The target is a DNA-binding response regulator.

Target sequence: MESIRICIVEDDLDWLRGLTDYLNRQVDLTVVDSRSTAIEARELFMTTAPAADVVLMDIMLQDEPAGIGLVEQAFLSWGAKVIMLTSMEEKDFIFRSFQAGAIDYQIKSRFEELPAIIRAVHARQSSINAAVAEQMREEFRRLKRLEQQFKMKEVRDLITPTELQVLDMIDQGHTQTEIANRFFISLRTVKIHVGHILKKLGSPSSKDAAQQLRNLGFFERGSGSGLGANLLNTDKEKRNDSDNDKKSEKSN

Starting binder: MDKEEFDYIINNEAYDTLDENDVDVDDPKVLRRYGRQILKDLAEDVTPEYVELVMKRLKEVKKAMQ

The two are predicted to dock like this:
Amino acid sequence: MESIRICIVEDDLDWLRGLTDYLNRQVDLTVVDSRSTAIEARELFMTTAPAADVVLMDIMLQDEPAGIGLVEQAFLSWGAKVIMLTSMEEKDFIFRSFQAGAIDYQIKSRFEELPAIIRAVHARQSSINAAVAEQMREEFRRLKRLEQQFKMKEVRDLITPTELQVLDMIDQGHTQTEIANRFFISLRTVKIHVGHILKKLGSPSSKDAAQQLRNLGFFERGSGSGLGANLLNTDKEKRNDSDNDKKSEKSN
Amino acid sequence: MDKEEFDYIINNEAYDTLDENDVDVDDPKVLRRYGRQILKDLAEDVTPEYVELVMKRLKEVKKAMQ
Repeated sequence: MESIRICIVEDDLDWLRGLTDYLNRQVDLTVVDSRSTAIEARELFMTTAPAADVVLMDIMLQDEPAGIGLVEQAFLSWGAKVIMLTSMEEKDFIFRSFQAGAIDYQIKSRFEELPAIIRAVHARQSSINAAVAEQMREEFRRLKRLEQQFKMKEVRDLITPTELQVLDMIDQGHTQTEIANRFFISLRTVKIHVGHILKKLGSPSSKDAAQQLRNLGFFERGSGSGLGANLLNTDKEKRNDSDNDKKSEKSN
Repeated sequence: MDKEEFDYIINNEAYDTLDENDVDVDDPKVLRRYGRQILKDLAEDVTPEYVELVMKRLKEVKKAMQ
């Protein structure tokens, strides 16, 4: 009969003892370690093989949110399933805990729900409540948008507005001859510009490069995702909508 | 134009050529014809060495497209 092995990090020694006794009364749960300071917990996570299946981690240790940094260490070192403990629902600390790798949380006054939560996370199930789940979804969307904006800024720093116009025409299905006529340059000059763009982007072909930029939202045409160049501040460069559903599969 | 830029240009020209034409890459005469044309379009010297390089790239790109 294997028990779920639990490690507790909690600086309130009376509460730590009470929680330990409560969890050890569960036939399938065993508290195998506990630490009462951030320093001791950090040393434990850095120096040993995985000692526990689940870690119960207090967000606040000695009046600081030191538990959040410890989650990351437990996750990186042990791959541990970490449940955060909190005295109340402080949304910022809970969100930061999930960013650091926590899989769930519980309010200390509702400790009687912990055995069910521990069993669920050990079986790879989660009991994240609906309010926290909505906060996670909202912030995940925000972080994805910031990532896209950072990637878009990198592209803008690498390629010129003219080079972007060339890629936009390629994405619309225009030939290099049509591009040459549009800009009043030779076909050879277009081929050289495309080569520069491809080298800058590390792309094997102009169609792949155009697709890369479409996926970042530079050509707001037919993507349906709404991940366009106008997600954040891009007022130095004007961007036009594009219909990417009609890209290379349909003739120009 | 440095060697790296040249390689990116030739690779893109091979993709475009194979997308726009039904090129029999197993026929050396056909490959040579397209290889020579790509070099002419770039205003490069049409030397045997350059032609062989472009013919090799056309084969490599065709394999990658499959």

Every structure and binding outcome here is a computational estimate, and none has been measured.

Problem: Is changing the binder's glutamate 4 to glutamine and asparagine 11 to leucine harmful or helpful?

Solution: Harmful, by prediction. In the starting design, our reference, both sit on helix 1: Glu4 forms a salt bridge with target Lys199, and Asn11 hydrogen-bonds to the backbone of target Pro204. Glutamine lacks the charge and leucine the polar group, so either could be responsible. The mutant cannot be placed reliably, and the reference stays.

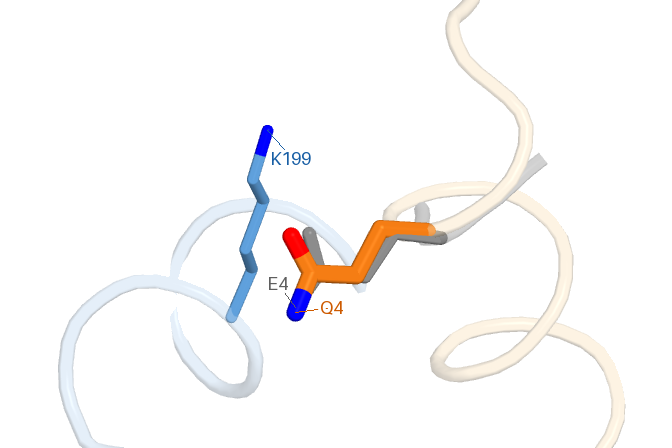
Glutamate 4 to glutamine near target Lys199, with the old side chain gray, the new one orange and the target blue. Throughout, dashed lines are the polar contacts of just the one model drawn; the discussion ignores those that don't recur across predictions.

Problem: Is binding enhanced by glutamate 13 to glutamine with leucine 42 to glutamate?

Solution: No, predicted binding is greatly diminished. Glu13 and Leu42, on helices 1 and 2, both lie against target Lys191. Glu13 pairs with its charge, while Leu42's backbone also hydrogen-bonds to target Arg188. No dependable pose emerges, but removing a salt bridge and a hydrophobic contact from the same lysine is plausibly costly.

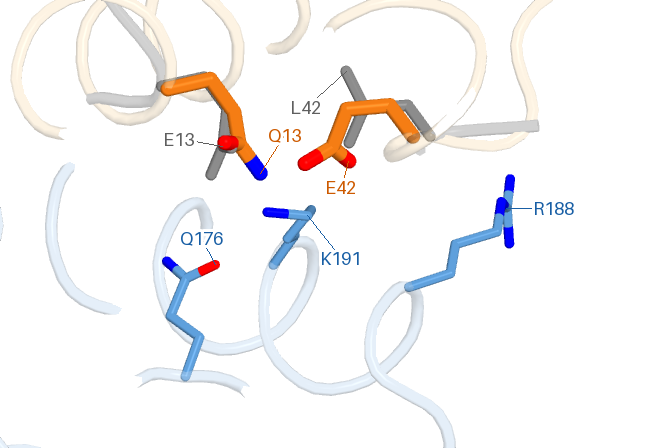
Leucine 42 to glutamate and glutamate 13 to glutamine, overlaid on the earlier pose by target Gln176, Arg188 and Lys191.

Problem: Estimate whether asparagine 11 to leucine, asparagine 12 to leucine and aspartate 19 to tryptophan improve, impair or maintain binding.

Solution: They likely impair it severely. Besides Asn11's backbone partner, the reference has Asn12 hydrogen-bonded to target Ser206 and Asp19 paired with target Lys207. The hydrophobic replacements cannot reproduce these polar links, which may explain why the mutant's position is uncertain.

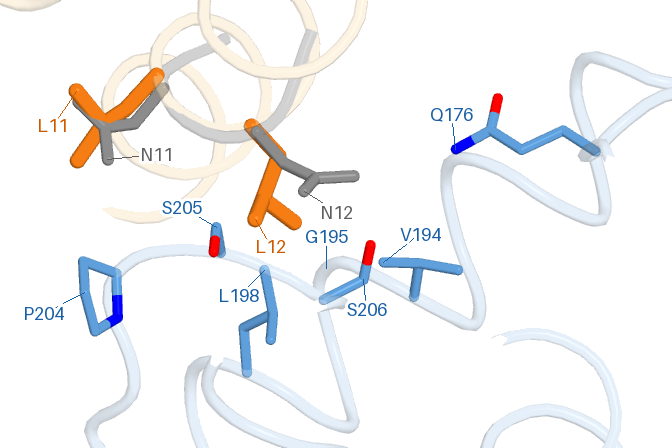
Asparagines 11 and 12 to leucine, overlaid on the earlier pose near target Leu198, Pro204 and Ser206.

Problem: Is isoleucine 9 to methionine with tyrosine 15 to phenylalanine harmful or helpful?

Solution: Very harmful, the prediction says. On helix 1, Ile9 rests against target Lys191 and Ile192, and Tyr15 against target Pro204 and Ser205. Methionine trades a branched shape for flexibility, and phenylalanine drops a hydroxyl. Without a trustworthy pose, we cannot tell which matters.

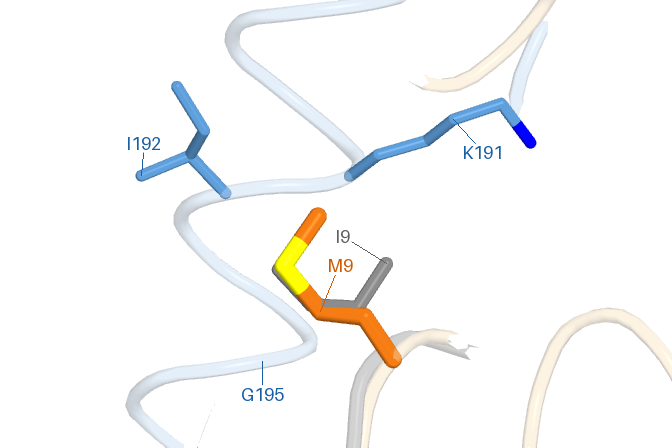
Isoleucine 9 to methionine beside target Lys191, Ile192 and Gly195.

Problem: Does binding gain from glutamate 4 to glutamine, asparagine 12 to glutamate and aspartate 41 to asparagine?

Solution: No, it is predicted to fall sharply. Glu4's charge is removed again, while Asp41 on helix 2 only grazes the target in the reference. Glutamate may be too long for Asn12's place by target Leu198 and Ser206, though no clear binding arrangement is found to check this.

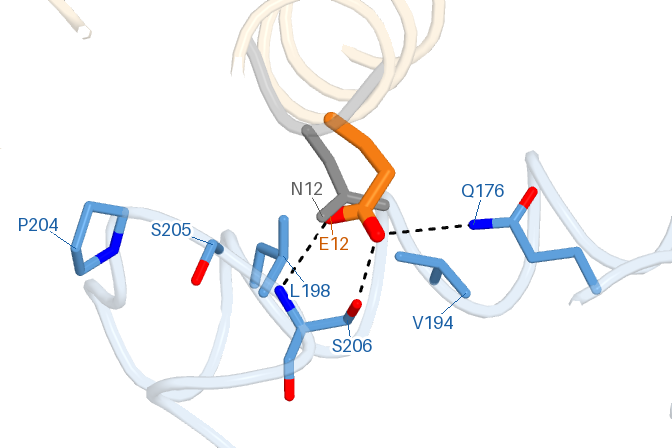
Asparagine 12 to glutamate near target Gln176, Leu198 and Ser206.

Problem: Estimate the effect of glutamate 13 to aspartate with alanine 43 to glutamate.

Solution: It likely improves binding. The shorter Asp13 keeps both the packing and the salt bridge with target Lys191. In the loop after helix 2, Ala43 scarcely reached target Arg188, whereas Glu43 lies against it, bringing an acid near a base. Binder Asp41 also gains contact with target Leu187. Either edit may contribute, and both enter the reference.

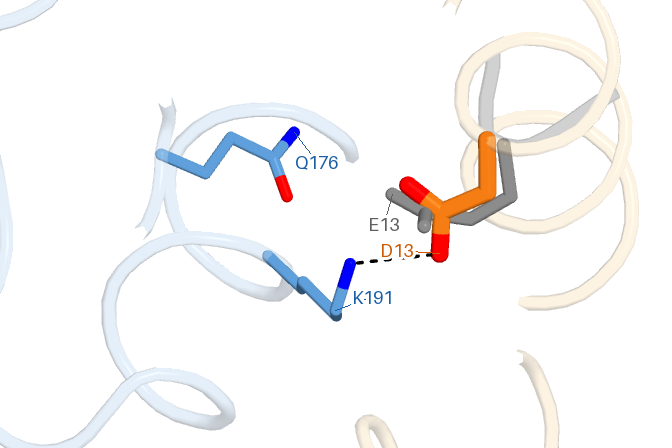
Glutamate 13 to aspartate near target Gln176 and Lys191.

Problem: Is glutamate 5 to aspartate with asparagine 12 to aspartate harmful or helpful?

Solution: Helpful, as computed. Glu5 on helix 1 hydrogen-bonded to target His196, and Asp5 forms a salt bridge with target Lys199; later models show it reaching both. Asp12 retains asparagine's size and its contacts with target Val194, Leu198 and Ser206. It adds a hydrogen bond to Gln176 and packing against Ser205 and Ser206, suggesting that a short acceptor suits this site. Both edits carry forward.

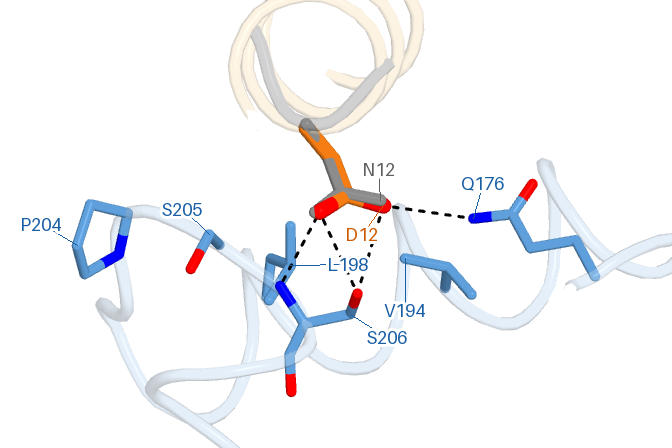
Asparagine 12 to aspartate among target Gln176, Leu198, Ser205 and Ser206.

Problem: Is binding enhanced by asparagine 11 to threonine, aspartate 16 to glutamine and valine 54 to isoleucine?

Solution: Yes, predicted binding is enhanced. Asp16 on helix 1 only brushed the target, while the longer, neutral Gln16 settles against target Gln176. Thr11 gives up the hydrogen bond to target Pro204, so that bond appears dispensable. Position 54, on helix 3, has no lasting target contact either way. The credit cannot be divided, and all three join the reference.

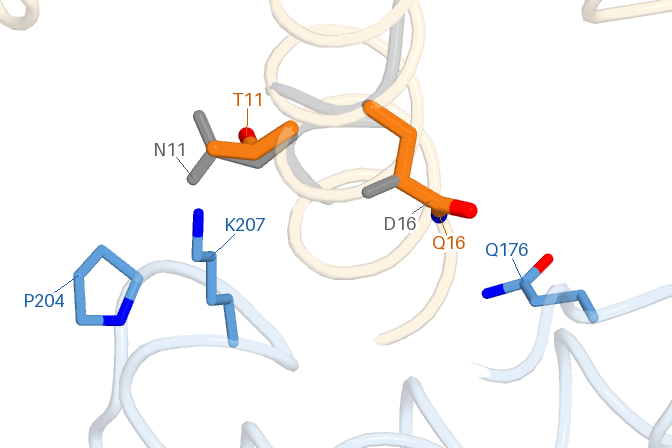
Aspartate 16 to glutamine and asparagine 11 to threonine near target Gln176, Pro204 and Lys207.

Problem: Estimate how glutamate 4 to histidine, aspartate 19 to glutamate and glutamate 44 to lysine affect binding.

Solution: They likely impair it badly. Two salt bridges disappear: His4 hardly meets target Lys199, and Lys44 loses the pairing that Glu44 made from its loop with target Arg188, which may now repel it. Position 19 stays at the fringe of target Lys207. The lost charge pairs are the probable cause, and the reference holds.

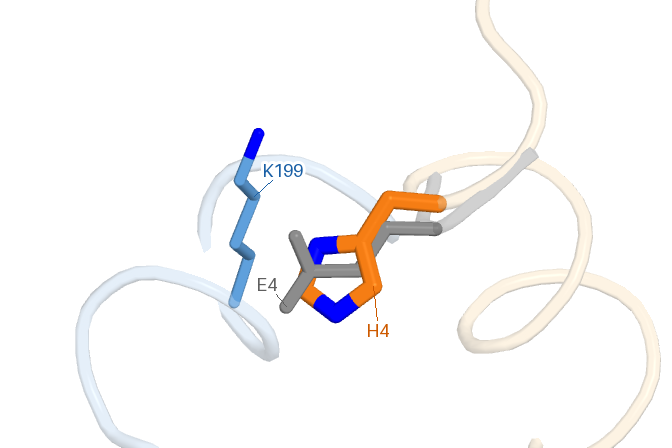
Glutamate 4 to histidine beside target Lys199.

Problem: Is glycine 35 to alanine with glutamate 52 to alanine harmful or helpful?

Solution: Neither, by prediction. These positions, on helices 2 and 3, make no sustained contact with the target before or after. Alanine generally suits helices, but no advantage shows here, so the edits are not kept.

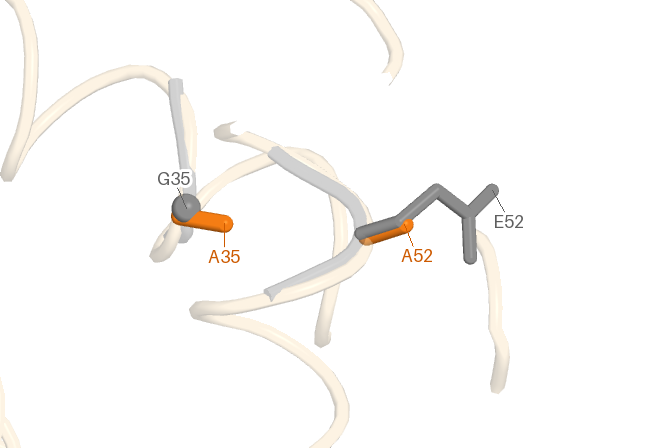
Glycine 35 to alanine and glutamate 52 to alanine, with no target residue near enough to draw.

Problem: Does aspartate 2 to threonine with methionine 55 to lysine enhance binding?

Solution: No, predicted binding is essentially unaltered. Asp2, in the opening loop, loses only a glancing contact with target Lys199, and position 55 on helix 3 stays off the interface. Binder Asp5 loses its links to target His196 and Lys199, while Asp12 trades contact with target Ser205 for Val194. Why those losses cost so little is unclear. The reference is unchanged.

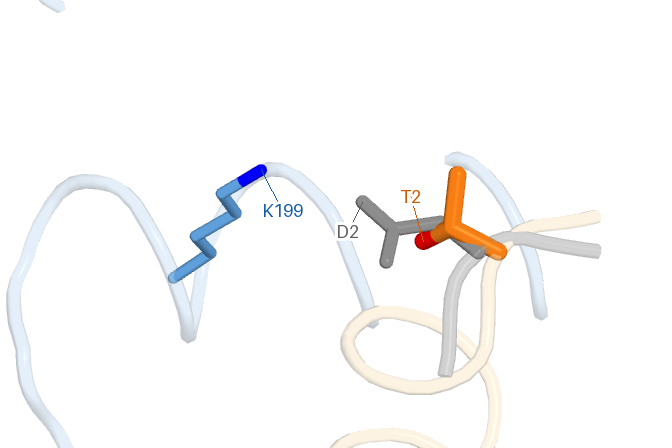
Aspartate 2 to threonine near target Lys199.

Problem: Estimate whether methionine 1 to aspartate with isoleucine 9 to glutamine improves, impairs or maintains binding.

Solution: It likely impairs binding heavily. Position 1 is marginal in both designs. Gln9 still meets target Lys191 but loses Ile192, and binder Asp12 slips off target Ser205. A polar amide is probably a poor substitute for isoleucine against a hydrophobic neighbor. We keep the reference.

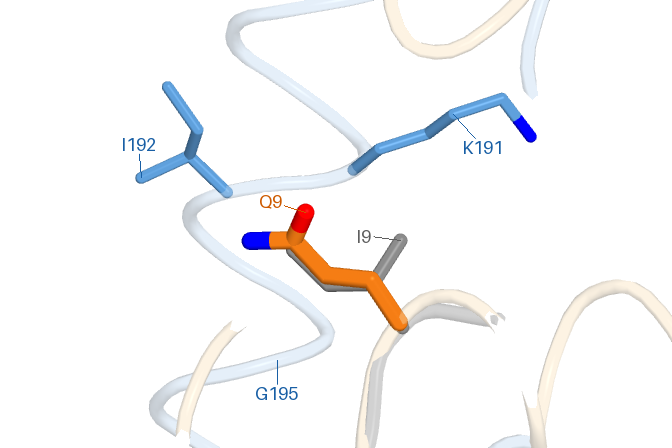
Isoleucine 9 to glutamine by target Lys191, Ile192 and Gly195.

Problem: Is glutamate 4 to glycine with isoleucine 9 to methionine harmful or helpful?

Solution: Strongly harmful, as modelled. Gly4 has no side chain to offer target Lys199 and may loosen helix 1. Met9 keeps both of isoleucine's partners, yet binder Asp12 and Asp41 lose their packing on target Ser205 and Leu187. The missing salt bridge is a natural suspect, although methionine has now appeared in two much poorer mutants. Neither edit stays.

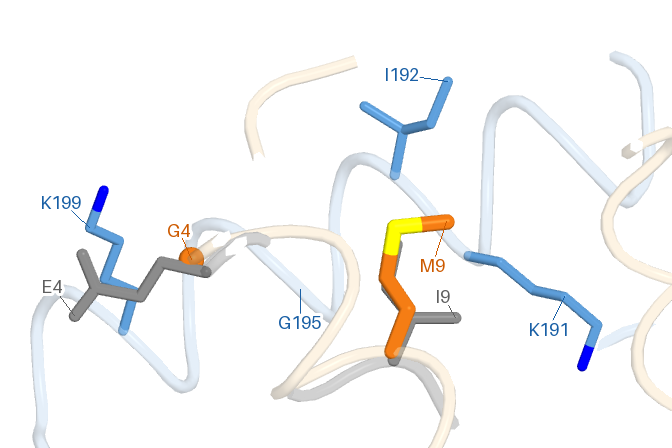
Isoleucine 9 to methionine and glutamate 4 to glycine near target Lys191, Ile192 and Lys199.

Problem: Is binding enhanced by tyrosine 8 to phenylalanine with aspartate 41 to threonine?

Solution: No, it is predicted to diminish. Phe8 on helix 1 lies against target Leu198 and Lys199 just as Tyr8 did, and Thr41 keeps target Leu187 while adding Lys191. The contacts do not explain the decline; the missing hydroxyl or negative charge may matter. The reference stands.

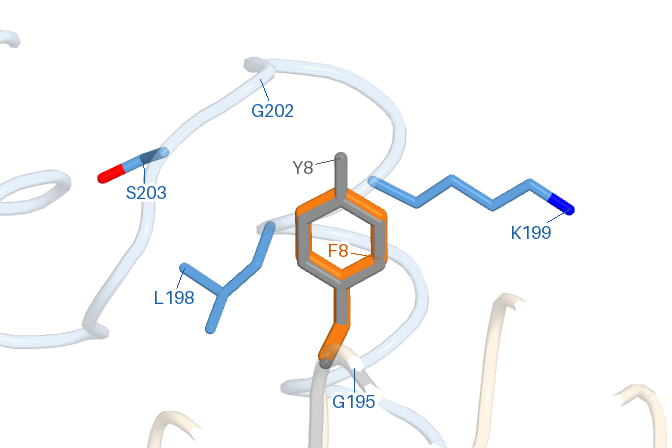
Tyrosine 8 to phenylalanine beside target Leu198, Lys199 and Gly202.

Problem: Estimate the effect of aspartate 5 to glutamate, isoleucine 9 to serine and aspartate 13 to glutamate.

Solution: It likely impairs binding greatly. Glu5 keeps the hydrogen bond to target His196 but not the Lys199 salt bridge, and Glu13 pairs with Lys191 without packing against it. Small, polar Ser9 leaves Ile192 and only skims Lys191 and Gly195. Binder Tyr8 gains contact with target Gly202 and Ser203, but Asp12 loses Gln176 and Asp41 loses Leu187. Helix 1 may sit differently without isoleucine and the shorter acids, and the edits are dropped.

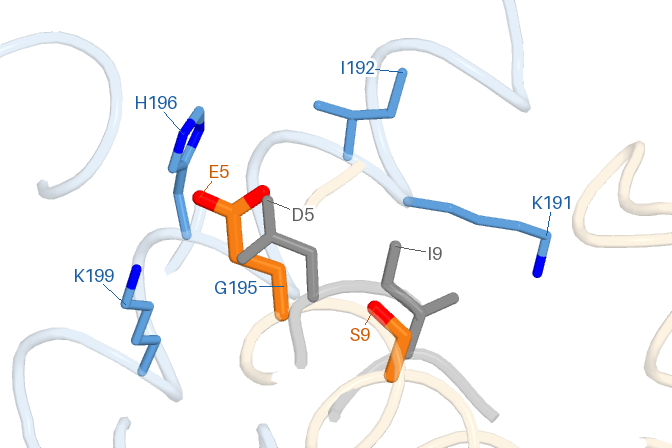
Aspartate 5 to glutamate and isoleucine 9 to serine near target Lys191, Ile192, His196 and Lys199.

The best design is the eighth mutant, which carries Asp5, Thr11, Asp12, Asp13, Gln16, Glu43 and Ile54. It has a confidently modelled interface and is predicted to bind far better than the start.

Final binder: MDKEDFDYIITDDAYQTLDENDVDVDDPKVLRRYGRQILKDLEEDVTPEYVELIMKRLKEVKKAMQ

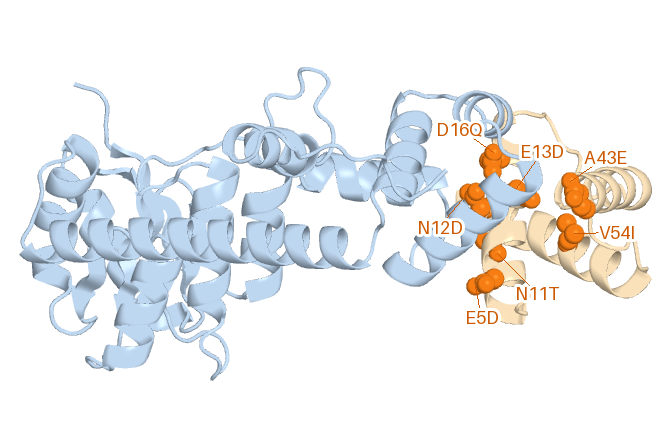
The final complex, with the target pale blue, the binder pale orange and side chains that differ from the start as orange spheres.

The predictions favor acids facing this target's basic residues: binder Glu4 and Asp5 at Lys199, Asp13 at Lys191, and Glu43 and Glu44 at Arg188. They favor a short acceptor, Asp12, between target Gln176 and Ser206, with binder Gln16 alongside Gln176. Packing comes from binder Tyr8 on Leu198 and Lys199, Ile9 on Lys191 and Ile192, Tyr15 on Pro204 and Ser205, Asp41 on Leu187, and Leu42 on Lys191.

Because edits always came in groups, each preference is an inference. The predictions argue against removing the charge at binder position 4, reversing it at 44, placing a long or hydrophobic side chain at 12, or replacing Ile9. The edits tried at positions 2, 35, 52 and 55 make little predicted difference.